# Redesigning a minibinder against a phage integrase family protein

The target, a phage integrase family protein from Oxalobacteraceae: MNRIPREWLKLTYHRPRIILNGLRRIQCGGQLNGLPYTIAALRTRELKPFLEGRQAALFCHGIGTRIGREVSFALFESADYDIVARYEDGGVMRMVPVQLKELPPSAVNSNVDLQQILDKLGKKLPDSKDLVVAIHLNRDIQGLHTEGLRIPTGFGQIWLYGGKNHTQQAWSLIGDLLKNSNLVSDFHYPSDMIYSAMWQQDIIGRCLGSISLSFGLNPICQ

The starting binder, 63 residues long: KMSLAEIILLLIEEIPPDDEEFEKFFLSFLRFLKKKEDDDDDFDFGLTDEFIEEIKRRIRRRR

The two are predicted to dock like this:
Amino acid sequence: MNRIPREWLKLTYHRPRIILNGLRRIQCGGQLNGLPYTIAALRTRELKPFLEGRQAALFCHGIGTRIGREVSFALFESADYDIVARYEDGGVMRMVPVQLKELPPSAVNSNVDLQQILDKLGKKLPDSKDLVVAIHLNRDIQGLHTEGLRIPTGFGQIWLYGGKNHTQQAWSLIGDLLKNSNLVSDFHYPSDMIYSAMWQQDIIGRCLGSISLSFGLNPICQ
Amino acid sequence: KMSLAEIILLLIEEIPPDDEEFEKFFLSFLRFLKKKEDDDDDFDFGLTDEFIEEIKRRIRRRR
């Protein structure tokens, strides 16, 4: 019931399907071939907004698929969140602040795990009830089990999402982790172009992860 | 070493030429990067208003 901040109304909002299709064309084009990994993977400090744009678009597309309506987003420079997501709900415009996080590929940083990311969130932002947190699982993860995670409770929602295979065409959205229901839904990358690790050689393909999930098991799973 | 401007010039060759919404997204990210450069003295990317206008011209020519 908080008023929408006036600065959010002035932002430029982007449609996830458009962003993701264009970024896939860039990733599948030849212009990035042979460049240093950090440039080709958009991981330099100055290229990070494109990476964040991709992550934002993936999350908003996944949520939009789940709720059956388009969720657009705008980048926002803030200490507390990275984007504002916007969607219409029953004729009412909703705007929601989102903090983006990533579990990076092991090649980028093998010393961080998902629990460490969650613990750091709990320390840094202990009372952010309106904030949605979206964590991109960009690492090969076999048999992800959410039952053993310690989930910080000071947020409005916490979501995980990740590609299901190395082509990055099939994706899973997992959450809201603060609730006991609707843990998994699937969505597809909105492009016919297929990103292939073998085709992109050594740099881009090796850094994209895939996750697999365990379902229907006891709460204590291996 | 490639400058950010050189990287941007490579990226525009892959921008969908018939997608005005993606063009808008790309230009808005360039302006966002320029704001970061203006606000952080550690950066010198050469993202002047003149450079951004040149990128706009090149994108339009590809349509």

The site is largely helical. Target I18, I19, L23, I26 and F50 offer a hydrophobic surface, accompanied by charged R15, R45, E46 and E77. Every structure and outcome here is computed, and none is measured. Each step alters the incumbent, the best design so far, and "position" always refers to the binder.

## The two helices and their charged contacts

Problem 1. Binder E21 forms a salt bridge with target R15, and binder F22 rests against target I18, I19, G22, L23 and I26. Up, down or flat: predicted binding after E to D at position 21 and F to P at position 22?

Solution. Sharply down, with no reliable placement of the binder. Proline probably disrupts the second helix while removing its ring, though the shorter aspartate may also contribute.

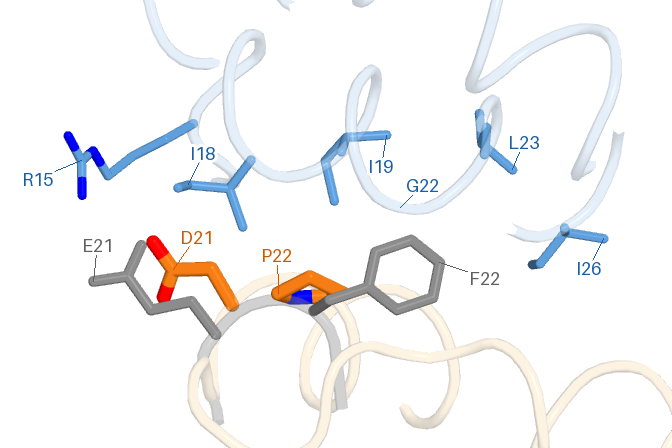
E to D at position 21 and F to P at position 22, with old side chains gray, new ones orange, and target residues, including R15, I19 and I26, blue. The close-ups each come from a single predicted structure, whose polar contacts are dashed; the discussion ignores those that don't recur across predictions.

Problem 2. Binder F22 covers target I18, I19, G22, L23 and I26, while binder F26 touches target F50. Does F to M at both positions weaken or strengthen the modelled grip?

Solution. Neither appreciably, so the incumbent stays. Binder M22 retains only target I19 and G22, and binder M26 keeps target F50. Flexible hydrophobic side chains appear to be adequate replacements.

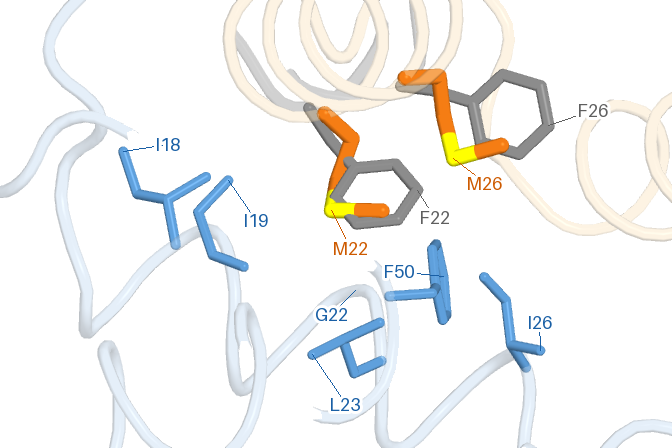
F to M at positions 22 and 26, with target I19, G22 and F50.

Problem 3. Binder L11 touches target L32. Binder E14 lies against target I26, G29 and Q31, hydrogen bonding to the Q31 backbone. Do L to E at position 11 and E to L at position 14 reduce predicted affinity?

Solution. Yes, greatly, and the new contacts are uncertain. A charge in hydrophobic surroundings and a lost hydrogen bond are both plausible causes.

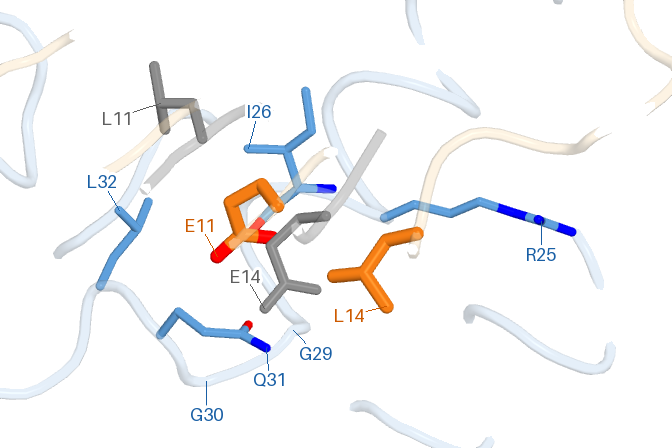
L to E at position 11 and E to L at position 14, with target I26, Q31 and L32.

Problem 4. Binder K36 forms a salt bridge with target E77, while binder D40, in a loop, has no consistent partner. Do K to R at position 36 and D to E at position 40 improve complementarity?

Solution. No, predicted binding is about unchanged, and neither is kept. Arginine preserves the bridge. Binder E40 approaches the like-charged target E77, perhaps offsetting a new bridge between binder D42 and target R45.

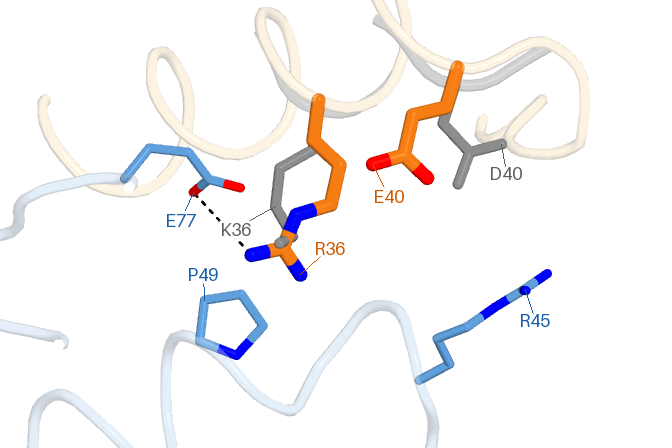
K to R at position 36 and D to E at position 40, with target R45 and E77.

Problem 5. Binder E21 and K36 pair with target R15 and E77, respectively. Label E to L at position 21 plus K to T at position 36 as a predicted gain, loss or neutral change.

Solution. Loss. No dependable complex emerges. Neither replacement can form a salt bridge, which may explain the decline.

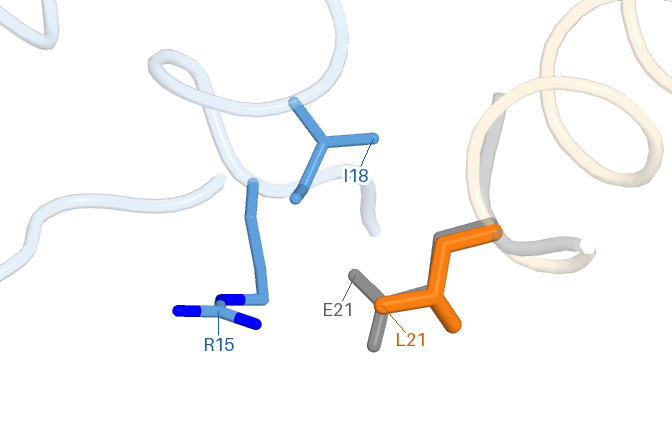
E to L at position 21, with target R15 and I18.

Problem 6. Binder E14 hydrogen bonds to the backbone of target Q31, while binder L30, in the second helix, makes no lasting contact. Do E to Y at position 14 and L to R at position 30 make the binder stickier?

Solution. No, it is predicted to be less sticky, and its placement is unclear. Tyrosine may fit poorly where glutamate sits, or arginine may disturb the binder's fold.

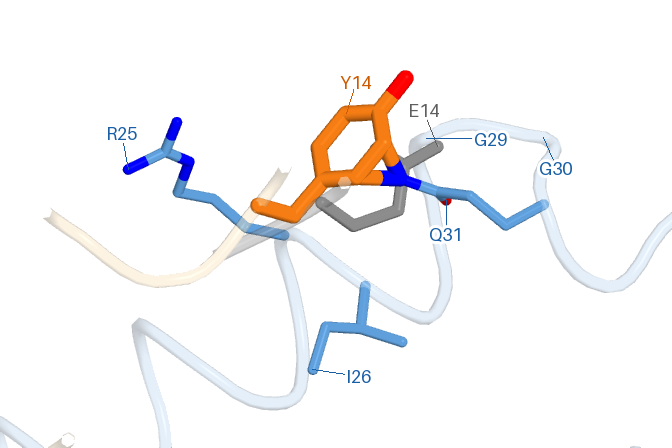
E to Y at position 14, with target I26, G29 and Q31.

## Around target H14

Problem 7. Binder L4, in the first helix, touches target E46, and binder F25, in the second, meets target H14 and I19. Is predicted binding up, down or flat after L to K at position 4 and F to M at position 25?

Solution. Down, with no trustworthy contacts to inspect. Methionine may lack the ring's packing surface, but lysine could share responsibility.

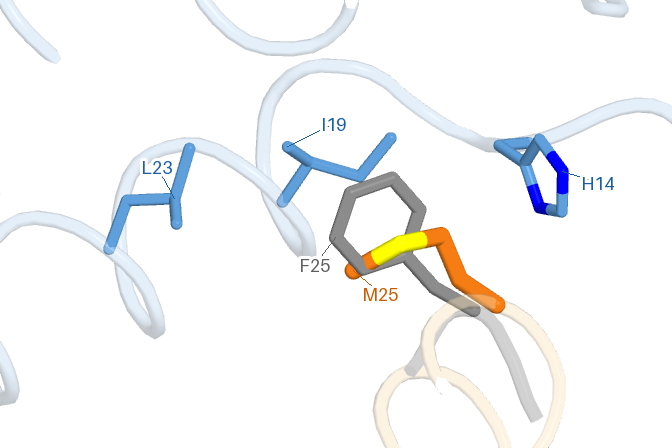
F to M at position 25, with target H14, I19 and L23.

Problem 8. Binder I7 nestles against target I39 and L47, and binder F25 against target H14 and I19. Would you expect I to M at position 7 and F to N at position 25 to weaken or strengthen the grip?

Solution. The predicted grip weakens greatly, and the binding geometry is unresolved. Small, polar asparagine probably suits this hydrophobic surface poorly, although its effect is not isolated.

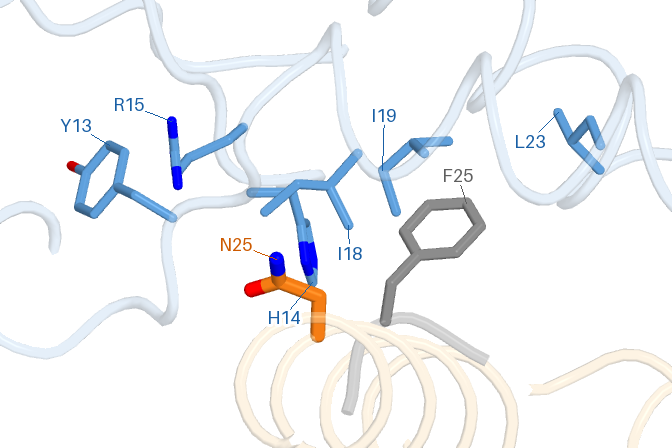
F to N at position 25, with target H14, I19 and L23.

Problem 9. Binder S28 grazes target H14, and binder L47, in a loop, has no regular target contact. Do S to D at position 28 and L to I at position 47 reduce computed affinity?

Solution. No, they raise it, and both enter the incumbent. Binder D28 presses against target H14 and hydrogen bonds to it, binder F25 gains target F73, and binder I47 remains unengaged. A carboxylate is a good partner for histidine, making that bond a plausible but unproven cause.

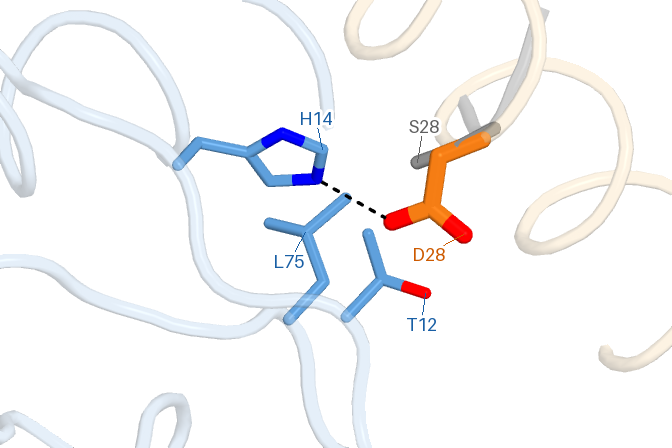
S to D at position 28, with target T12, H14 and L75.

## The second helix and its flanking loops

Problem 10. Binder K24 brushes target H14, and binder F32 lies across target L75, F76 and E77. Do K to Y at position 24 and F to R at position 32 improve complementarity?

Solution. No, predicted binding worsens. Tyrosine likewise only brushes target H14. Arginine touches target L75 and hydrogen bonds to its backbone, but loses the ring's other partners. Its charge may be unwelcome beside that leucine, or losing the lysine may matter.

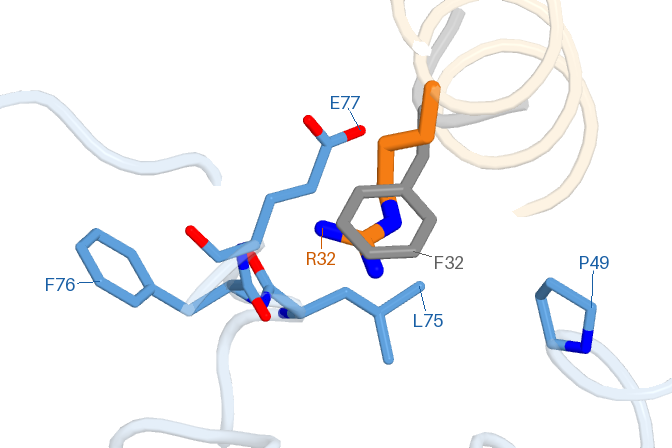
F to R at position 32, with target L75, F76 and E77.

Problem 11. Binder E21 bridges to target R15 and touches target I18, while binder F43 leans on target R45. Is E to V at position 21 with F to Y at position 43 a gain, a loss or neutral?

Solution. A large predicted loss. Valine keeps target I18 and tyrosine keeps target R45, but the bridge disappears and binder F22 leaves target I18. This suggests that the charge pair matters.

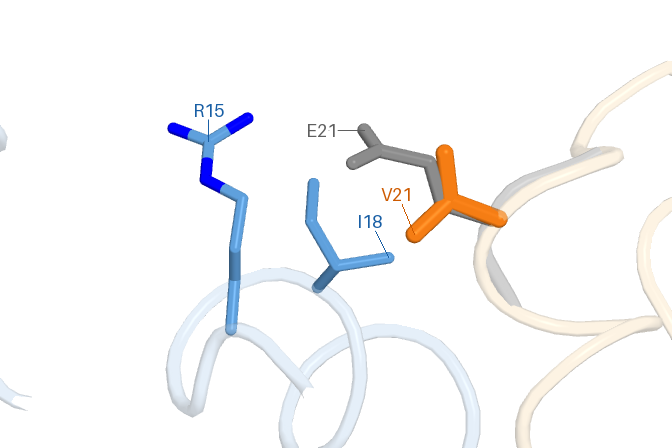
E to V at position 21, with target R15 and I18.

Problem 12. Binder F25 contacts target H14, I19 and F73, and binder F45 contacts target E46. Do F to N at position 25 and F to H at position 45 make the binder stickier?

Solution. No, far less sticky in the prediction, which settles on no convincing arrangement. The echo of step 8 suggests that position 25 needs hydrophobic bulk, though asparagine again comes with another substitution.

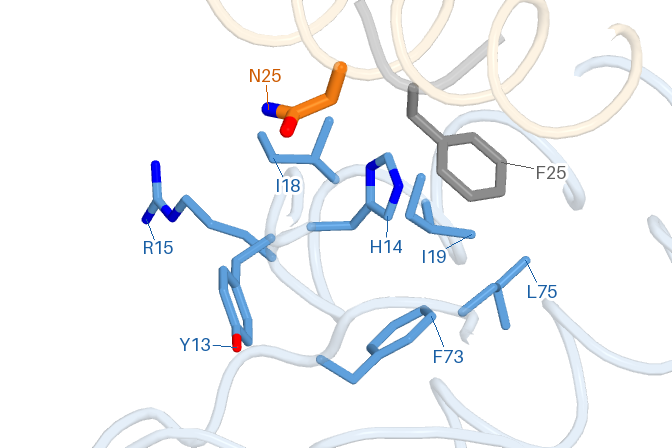
F to N at position 25, with target H14, I19 and F73.

Problem 13. Binder P17, in a loop, has no stable partner, and binder L33 sits on target P49. Up, down or flat: modelled binding after P to E at position 17 and L to N at position 33?

Solution. Down. Glutamate finds no partner, asparagine merely skims target E46 and P49, and binder F25 loses target F73. Poorer packing or a floppier loop could be responsible.

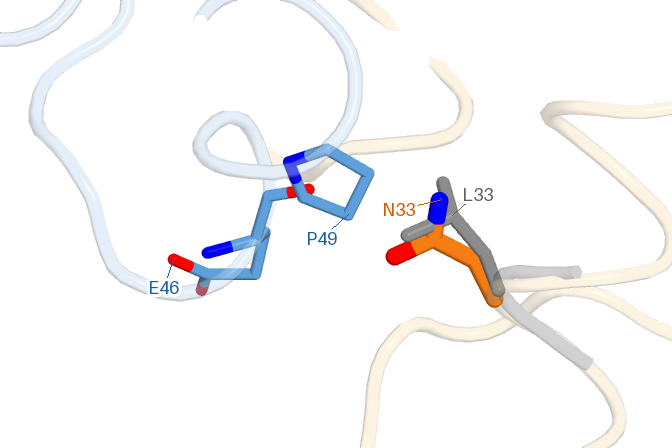
L to N at position 33, with target E46 and P49.

## Around target P49 and F50

Problem 14. Binder L11 now touches target I26 and L32, and binder F29 touches target P49 and F50. Do L to M at position 11 and F to A at position 29 weaken or strengthen the predicted grip?

Solution. They strengthen it greatly, and both join the incumbent. Methionine spans target I26 and F50, while alanine keeps target P49 and F50. Binder F25 trades target F73 for L23, F50 and G53. Removing a bulky ring may let the helices settle closer, but neither substitution can be credited alone.

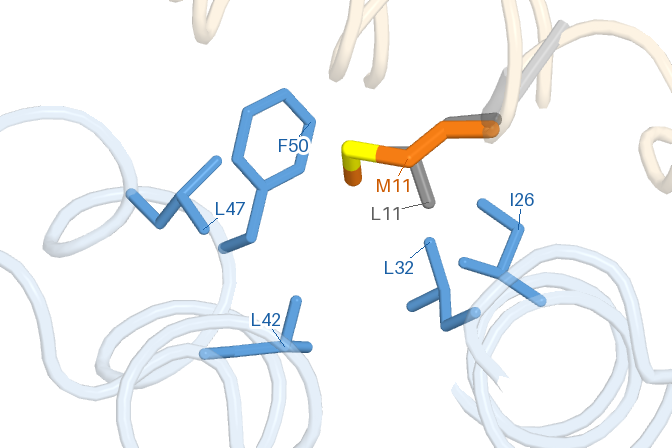
L to M at position 11, with target I26, L32 and F50.

Problem 15. Binder F32 covers target P49, L75, F76 and E77, while binder R60, in the third helix, has no persistent contact. Do F to V at position 32 and R to E at position 60 reduce expected affinity?

Solution. No, it stays about level, and the incumbent remains. Valine retains target P49 and L75, suggesting that a smaller hydrophobic group suffices.

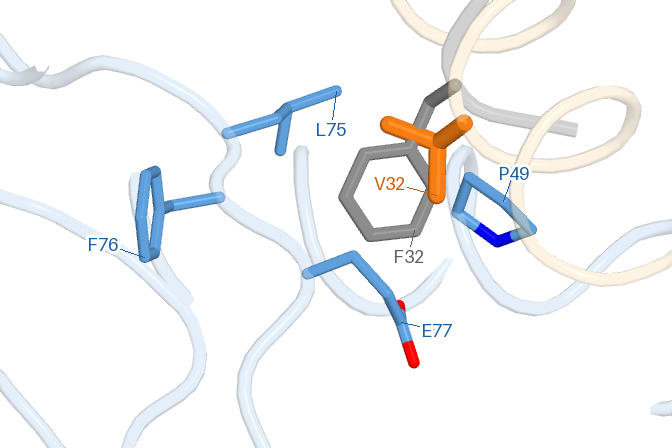
F to V at position 32, with target P49, L75, F76 and E77.

## The whole interface

The best design, predicted to bind far better than the start, carries M11, D28, A29 and I47: KMSLAEIILLMIEEIPPDDEEFEKFFLDALRFLKKKEDDDDDFDFGITDEFIEEIKRRIRRRR

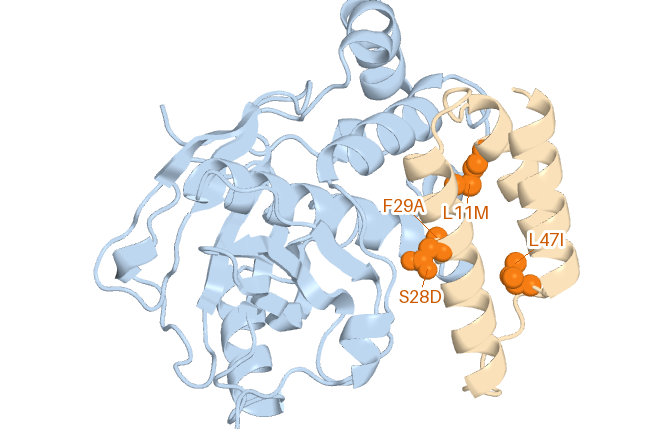
The final complex, with the target pale blue, the binder pale orange and substituted side chains as orange spheres.

The predictions favor a hydrophobic center, with binder M11, F22, F25 and F26 covering target I19, L23, I26 and F50, and small A29 alongside. Around it they favor binder E21 for target R15, binder D28 for target H14, binder E14 for target Q31, and binder L33 for target P49. Methionine appears tolerable at positions 22 and 26, valine at 32 and arginine at 36.

They disfavor designs with proline at position 22, charge at 11 or 32, asparagine at 33, or replacements for binder E14, E21 or F25. Because substitutions come in pairs, each single-position preference remains an inference.